User: The target is a putative house-cleaning NTP pyrophosphatase (Maf/HAM1 superfamily) from Glaciimonas.

Target sequence: MNDTQNLPPLPDRLSVDPRSPYHNAAIFEHHVGIKLNDKERFDVEEYCISEGWIKVAAGKALDRNGNPLMTKVKGTVEAFYR

Starting antibody Fv, numbered sequentially along each chain: VH: EVQLVQSGAEVKKPGASVKVSCKASGYTFTVGAIYWVRQAPGQGLEWIGEIVARNGNTNFNEKFKSRATLTVDTSTSTAYLELSSLRSEDTAVYYCARGQFFNYWGQGTLVTVSS VL: DIQMTQSPSSLSASVGDRVTITCKASQNVGLLLAWFQQKPGKAPKGLIYSASALLSGVPSRFSGSGSGTDFTLTISSLQPEDFATYYCQQNYTISVTFGQGTKVEIK

Expert: Every structure and every gain, loss or tie described here is computed, not measured.

User: Round 1 is VH F101L. What happens?

Expert: F101, in CDR-H3, rests against target F28. With leucine, predicted affinity decreases sharply. No reliable pose emerges, so it is only an inference that the aromatic pairing matters.

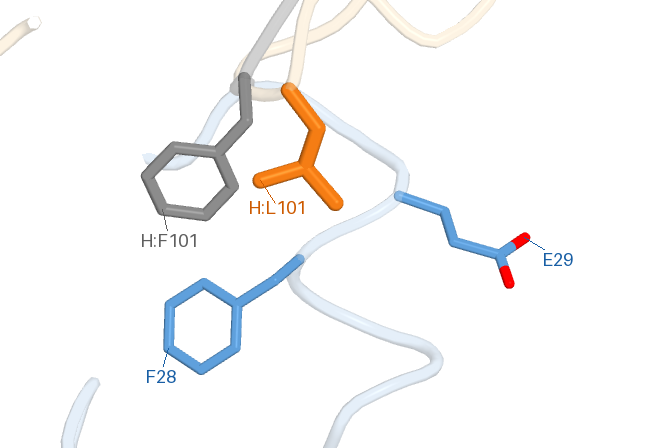
VH F101L near target F28 and E29, with the old side chain gray, the new one orange and target residues blue. Dashes in these pictures mark polar contacts in a single prediction; the text counts only contacts that most of the models share.

User: What about VL L31S/S50G?

Expert: L31 in CDR-L1 touches target D17 and E45, and its backbone hydrogen-bonds to E45. S50 in CDR-L2 bonds to the target V16 backbone. Predicted binding is essentially unchanged, so the incumbent, the best design so far, stays. S31 keeps the backbone bond and adds another to E45, perhaps offsetting the lost packing and G50's lack of contact.

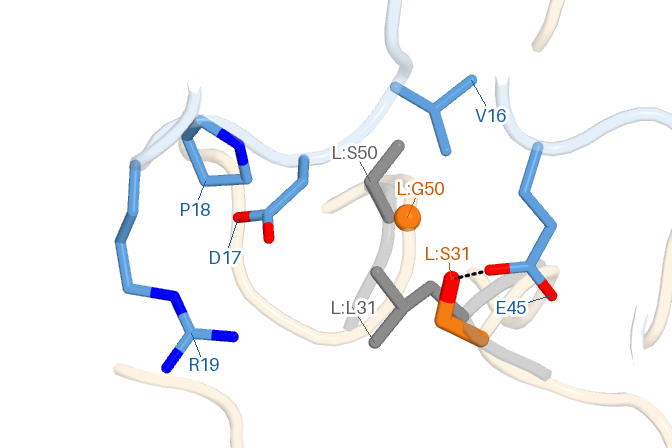
VL L31S/S50G with target V16, D17, P18, R19 and E45.

User: And VL Y92K?

Expert: Y92, in CDR-L3, lies against target D43. Predicted affinity increases, and K92 joins the incumbent. Lysine still touches D43, while VH T28 gains contact with target D3. A positive charge plausibly suits this acidic patch, although no salt bridge appears.

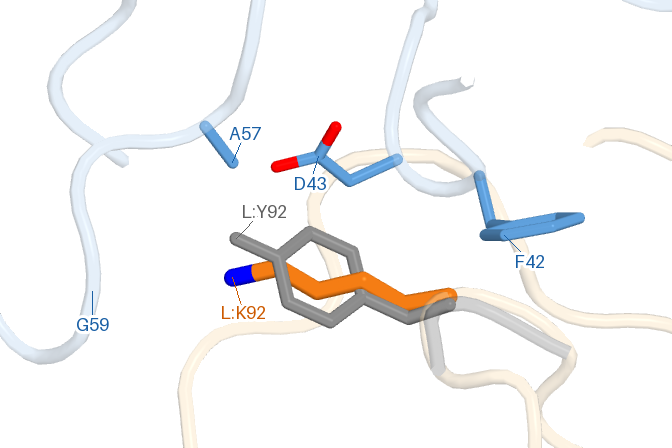
VL Y92K with target F42, D43, A57 and G59.

User: How does VL L32N fare?

Expert: L32, in CDR-L1, nestles against target V16, D43 and E45. The change is strongly disfavored by the calculation. Asparagine hydrogen-bonds to E45 but gives up the packing, which suggests that nonpolar coverage is worth more here.

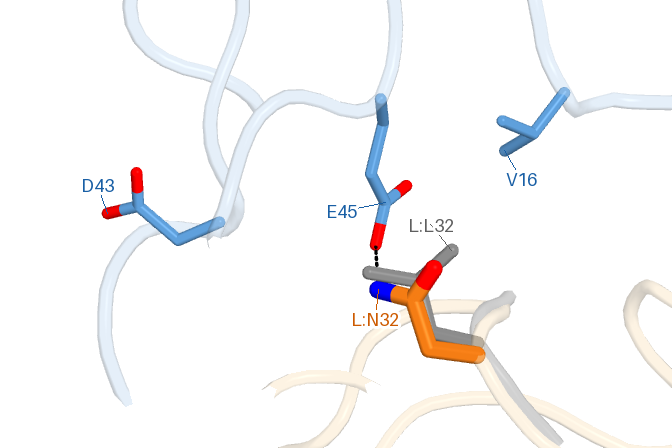
VL L32N with target V16, D43 and E45.

User: What does VH N103H do?

Expert: N103, in CDR-H3, only grazes target F28 and E29. The variant is predicted to bind more tightly and becomes the incumbent. Histidine bonds to the F28 backbone and leans on E29, so its polar ring probably fills space that asparagine leaves open. The VH T28 contacts with target D3 disappear.

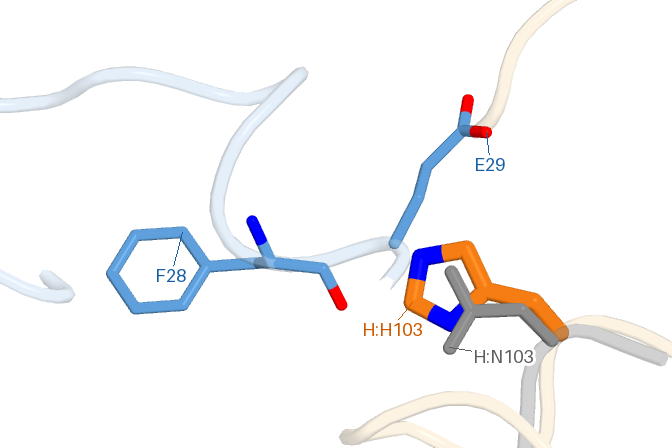
VH N103H with target F28 and E29.

User: What happens to VH F101L with these changes in place?

Expert: F101 still sits against target F28. The predicted effect is again strongly negative. Leucine hardly reaches F28, and neighboring VH R98 and Q100 lose their bonds to the backbones of target E29 and F28, respectively. The phenyl ring seems to seat the whole loop.

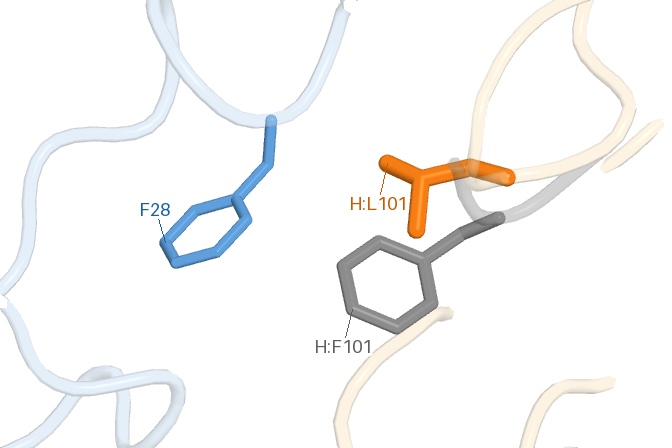
VH F101L with target F28.

User: What about VH G32W?

Expert: G32, in CDR-H1, makes a backbone-to-backbone hydrogen bond with the target's C-terminal R82. Tryptophan is predicted to impair binding severely. It lies against target E29 and H30, the R82 bond is gone, and VH R98 and Q100 lose the same bonds as in round 6. So large a ring probably crowds CDR-H3 out of position.

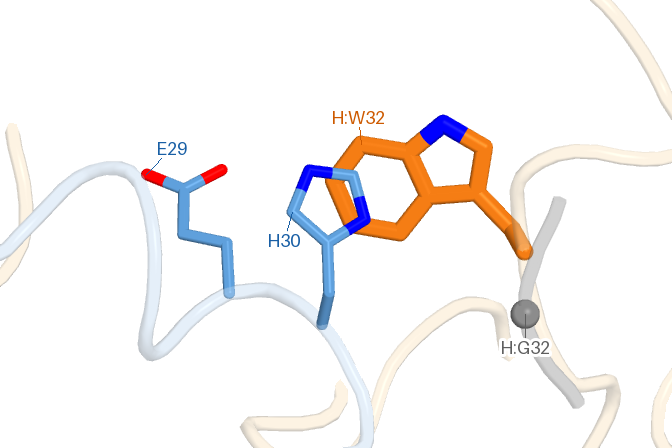
VH G32W with target E29 and H30, the old binder overlaid on the new pose.

User: And VH Y27S?

Expert: Y27, in CDR-H1, merely brushes target T4 and Q5. The calculation is indifferent, and Y27 stays. Serine makes no lasting contact, so the ring apparently contributes little at this edge.

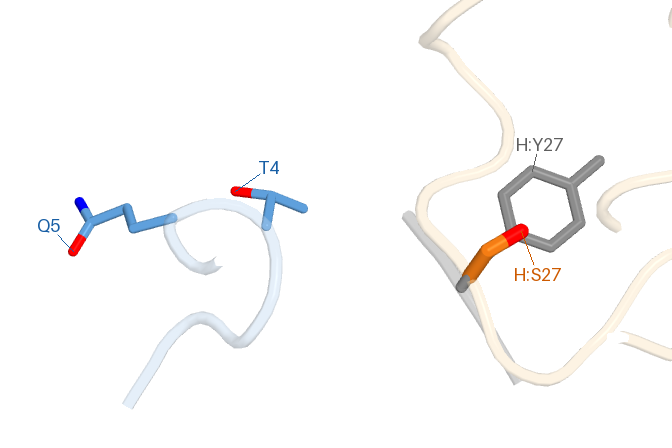
VH Y27S with target T4 and Q5.

User: How about VH Y104H?

Expert: Y104, at the end of CDR-H3, hydrogen-bonds to target E29. Predicted affinity holds level, and the incumbent stands. Histidine makes that bond too, suggesting that either polar ring serves.

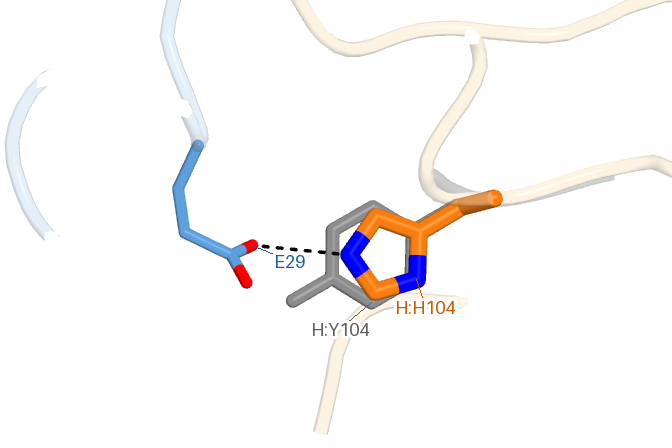
VH Y104H with target E29.

User: What comes of VH T28V/VL Y49M?

Expert: T28, in CDR-H1, skims target T4 and Q5. Framework residue Y49 lies against target H23 and hydrogen-bonds to it. The predicted effect is neutral, and neither change is kept. V28 touches target D3 and M49 touches target A25 and F28. That packing may balance the loss of the H23 contacts and of VH H103's backbone bond.

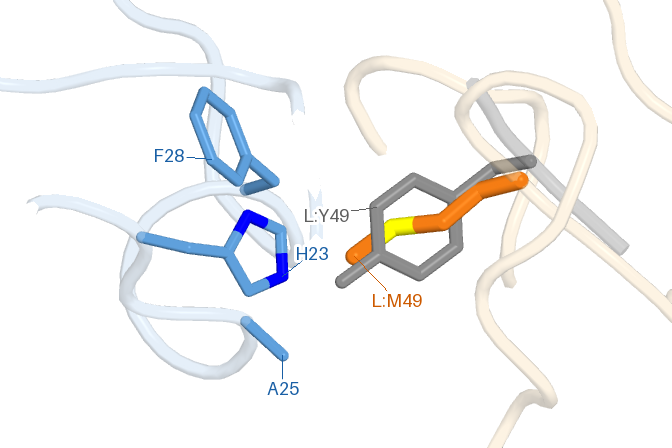
VL Y49M with target H23, A25 and F28.

User: And VH Y35R/VL N91L?

Expert: Y35, in CDR-H1, touches and hydrogen-bonds to target H31, while N91 in CDR-L3 has only slight contact with target F42. The pair is predicted to improve binding, and both enter the incumbent. R35 keeps the H31 contacts, despite a nearby like charge on target R82, and L91 remains marginal. VH A33 gains a backbone bond to H31 as VH G32 loses its bond to R82. These contacts don't clearly explain the gain, and neither change can be credited alone.

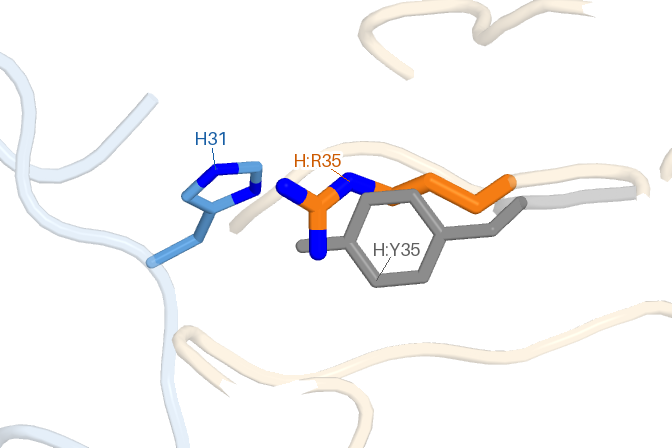
VH Y35R with target H31.

User: What does VH G26H do?

Expert: G26, in CDR-H1, makes no persistent contact with the target. Predicted binding stays about the same, and glycine remains. Histidine finds no partner either, probably because it sits outside the interface.

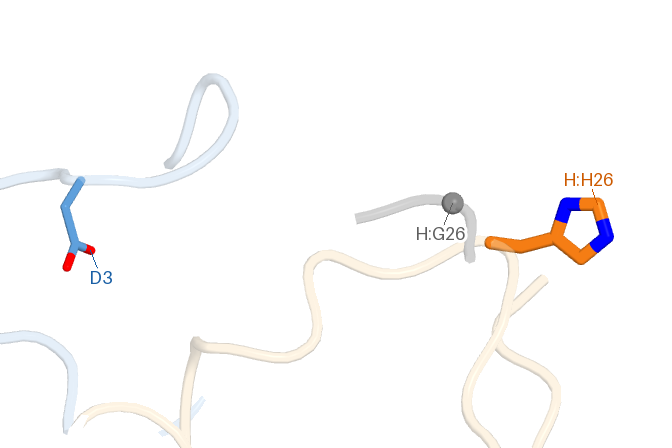
VH G26H with target D3.

User: What about VH R35Y/Q100M?

Expert: R35 engages target H31. Q100, in CDR-H3, touches target F28 and H31 and hydrogen-bonds to the backbones of F28, H30 and V32. Predicted affinity decreases, so the pair is dropped. Y35 still engages H31, and M100 keeps its packing and the F28 bond, but the H30 and V32 bonds vanish, as does VH A33's bond to H31. Methionine lacks glutamine's hydrogen-bonding amide, a plausible cause, though the reversion at 35 may contribute.

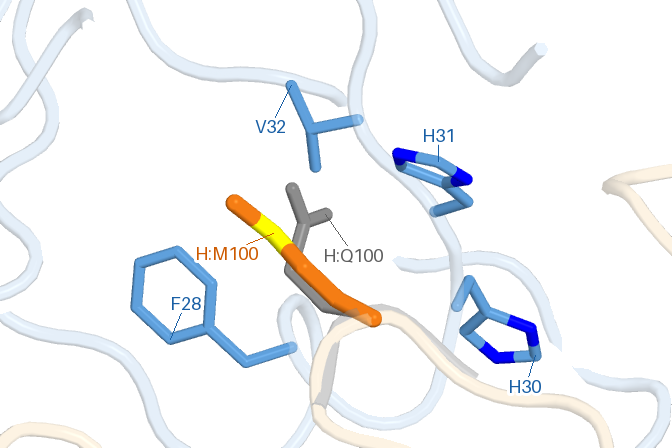
VH Q100M with target F28, H30, H31 and V32.

User: And VH V52Q?

Expert: V52, in CDR-H2, rests on target R82. The calculation favors neither version, so valine stays. Glutamine rests there too, apparently an equivalent surface for the long arginine side chain.

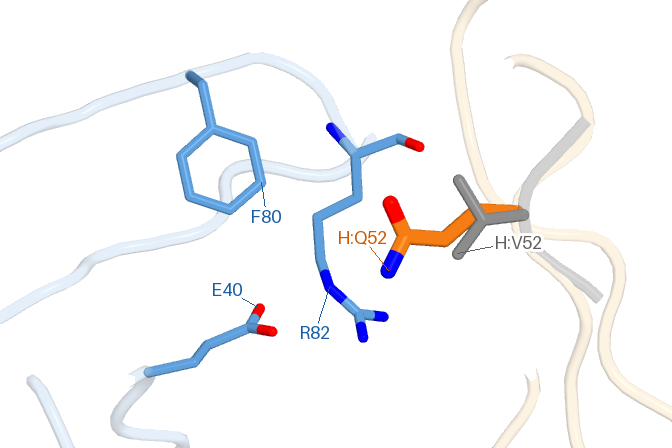
VH V52Q with target E40, F80 and R82.

User: How does VH G26L/T28S fare?

Expert: G26 is clear of the target, and T28 just grazes target D3 and T4. Predicted affinity hardly moves, leaving the incumbent in place. L26 stays clear and S28 touches D3, again suggesting that the target's N-terminal tail offers little.

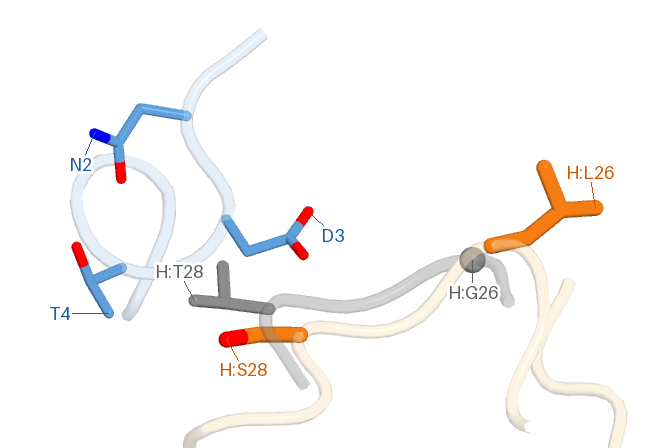
VH G26L/T28S with target N2, D3 and T4.

User: What about VL S50L/A53K?

Expert: In CDR-L2, S50 touches target V16 and bonds to its backbone, while A53 meets target P18. This variant is predicted to bind more weakly and is set aside. L50 touches target V16 and F28 without the bond, and K53 still meets P18. Farther away, VH A33 and R35 lose their bonds to target H31. Since glycine at 50 is tolerated in round 2, added bulk shifting the pose seems likelier than the missing V16 bond, but either change could be responsible.

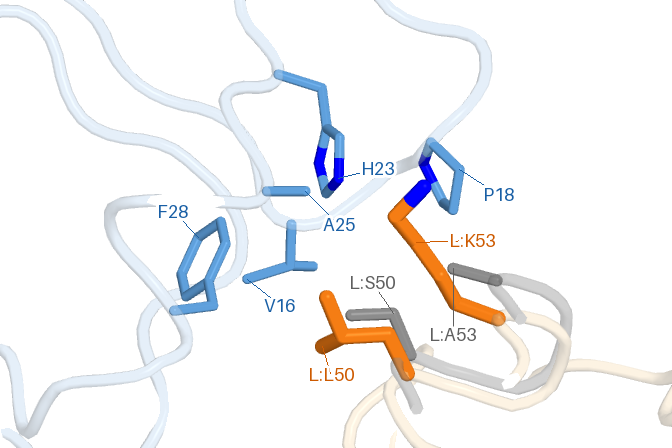
VL S50L/A53K with target V16, P18, H23, A25 and F28.

User: And VH G32L?

Expert: In the incumbent, G32 only lightly touches target H31 and R82. The predicted effect is negligible, and glycine is retained. Leucine grazes R82, and VH A33 trades its bond to H31 for packing against H31 and R82, while VH R54 loses its R82 bond. Leucine may fit where tryptophan does not, although G32's backbone bond is already absent in this background.

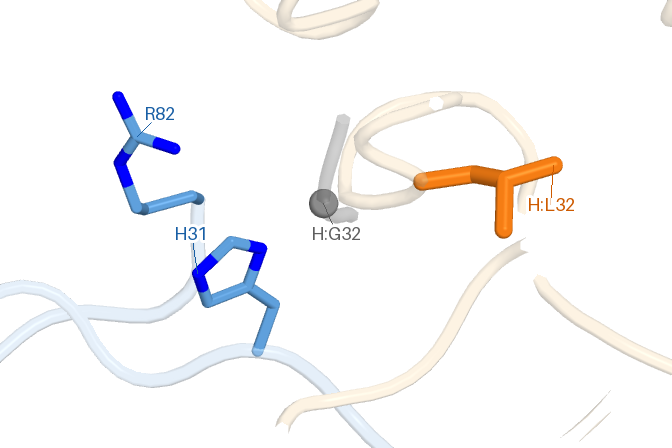
VH G32L with target H31 and R82.

User: Which design comes out best, and what does this target want?

Expert: The round 11 incumbent, with VH Y35R/N103H and VL N91L/Y92K, is predicted to bind far more tightly than the start, and its modelled interface is confident.

Its sequence: VH: EVQLVQSGAEVKKPGASVKVSCKASGYTFTVGAIRWVRQAPGQGLEWIGEIVARNGNTNFNEKFKSRATLTVDTSTSTAYLELSSLRSEDTAVYYCARGQFFHYWGQGTLVTVSS VL: DIQMTQSPSSLSASVGDRVTITCKASQNVGLLLAWFQQKPGKAPKGLIYSASALLSGVPSRFSGSGSGTDFTLTISSLQPEDFATYYCQQLKTISVTFGQGTKVEIK

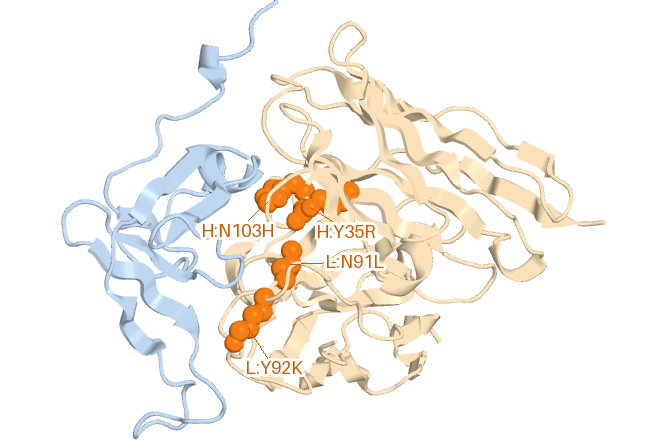
The final complex, with the target pale blue, the binder pale orange and side chains that differ from the start as orange spheres.

The predictions favor a CDR-H3 fitted closely to target F28 through V32: aromatic VH F101 against F28, histidine at VH 103 bonding to the F28 backbone, and tyrosine or histidine at VH 104 for E29. VH Q100's backbone-binding amide and VH R35 at target H31 also look useful, though neither is tested alone. Target R82 is held by a salt bridge from VH E50, a hydrogen bond from VH R54 and packing from VH V52; of these, only V52 is varied.

On the light chain, the predictions favor nonpolar VL L32 across target V16, D43 and E45, and lysine at VL 92 beside D43, where it also bonds to the target A57 backbone in the final model. VH 26 to 28 appear tolerant but unrewarding. The calculations argue against leucine at VH 101, asparagine at VL 32, tryptophan at VH 32, and enlarging VL 50 and 53 together.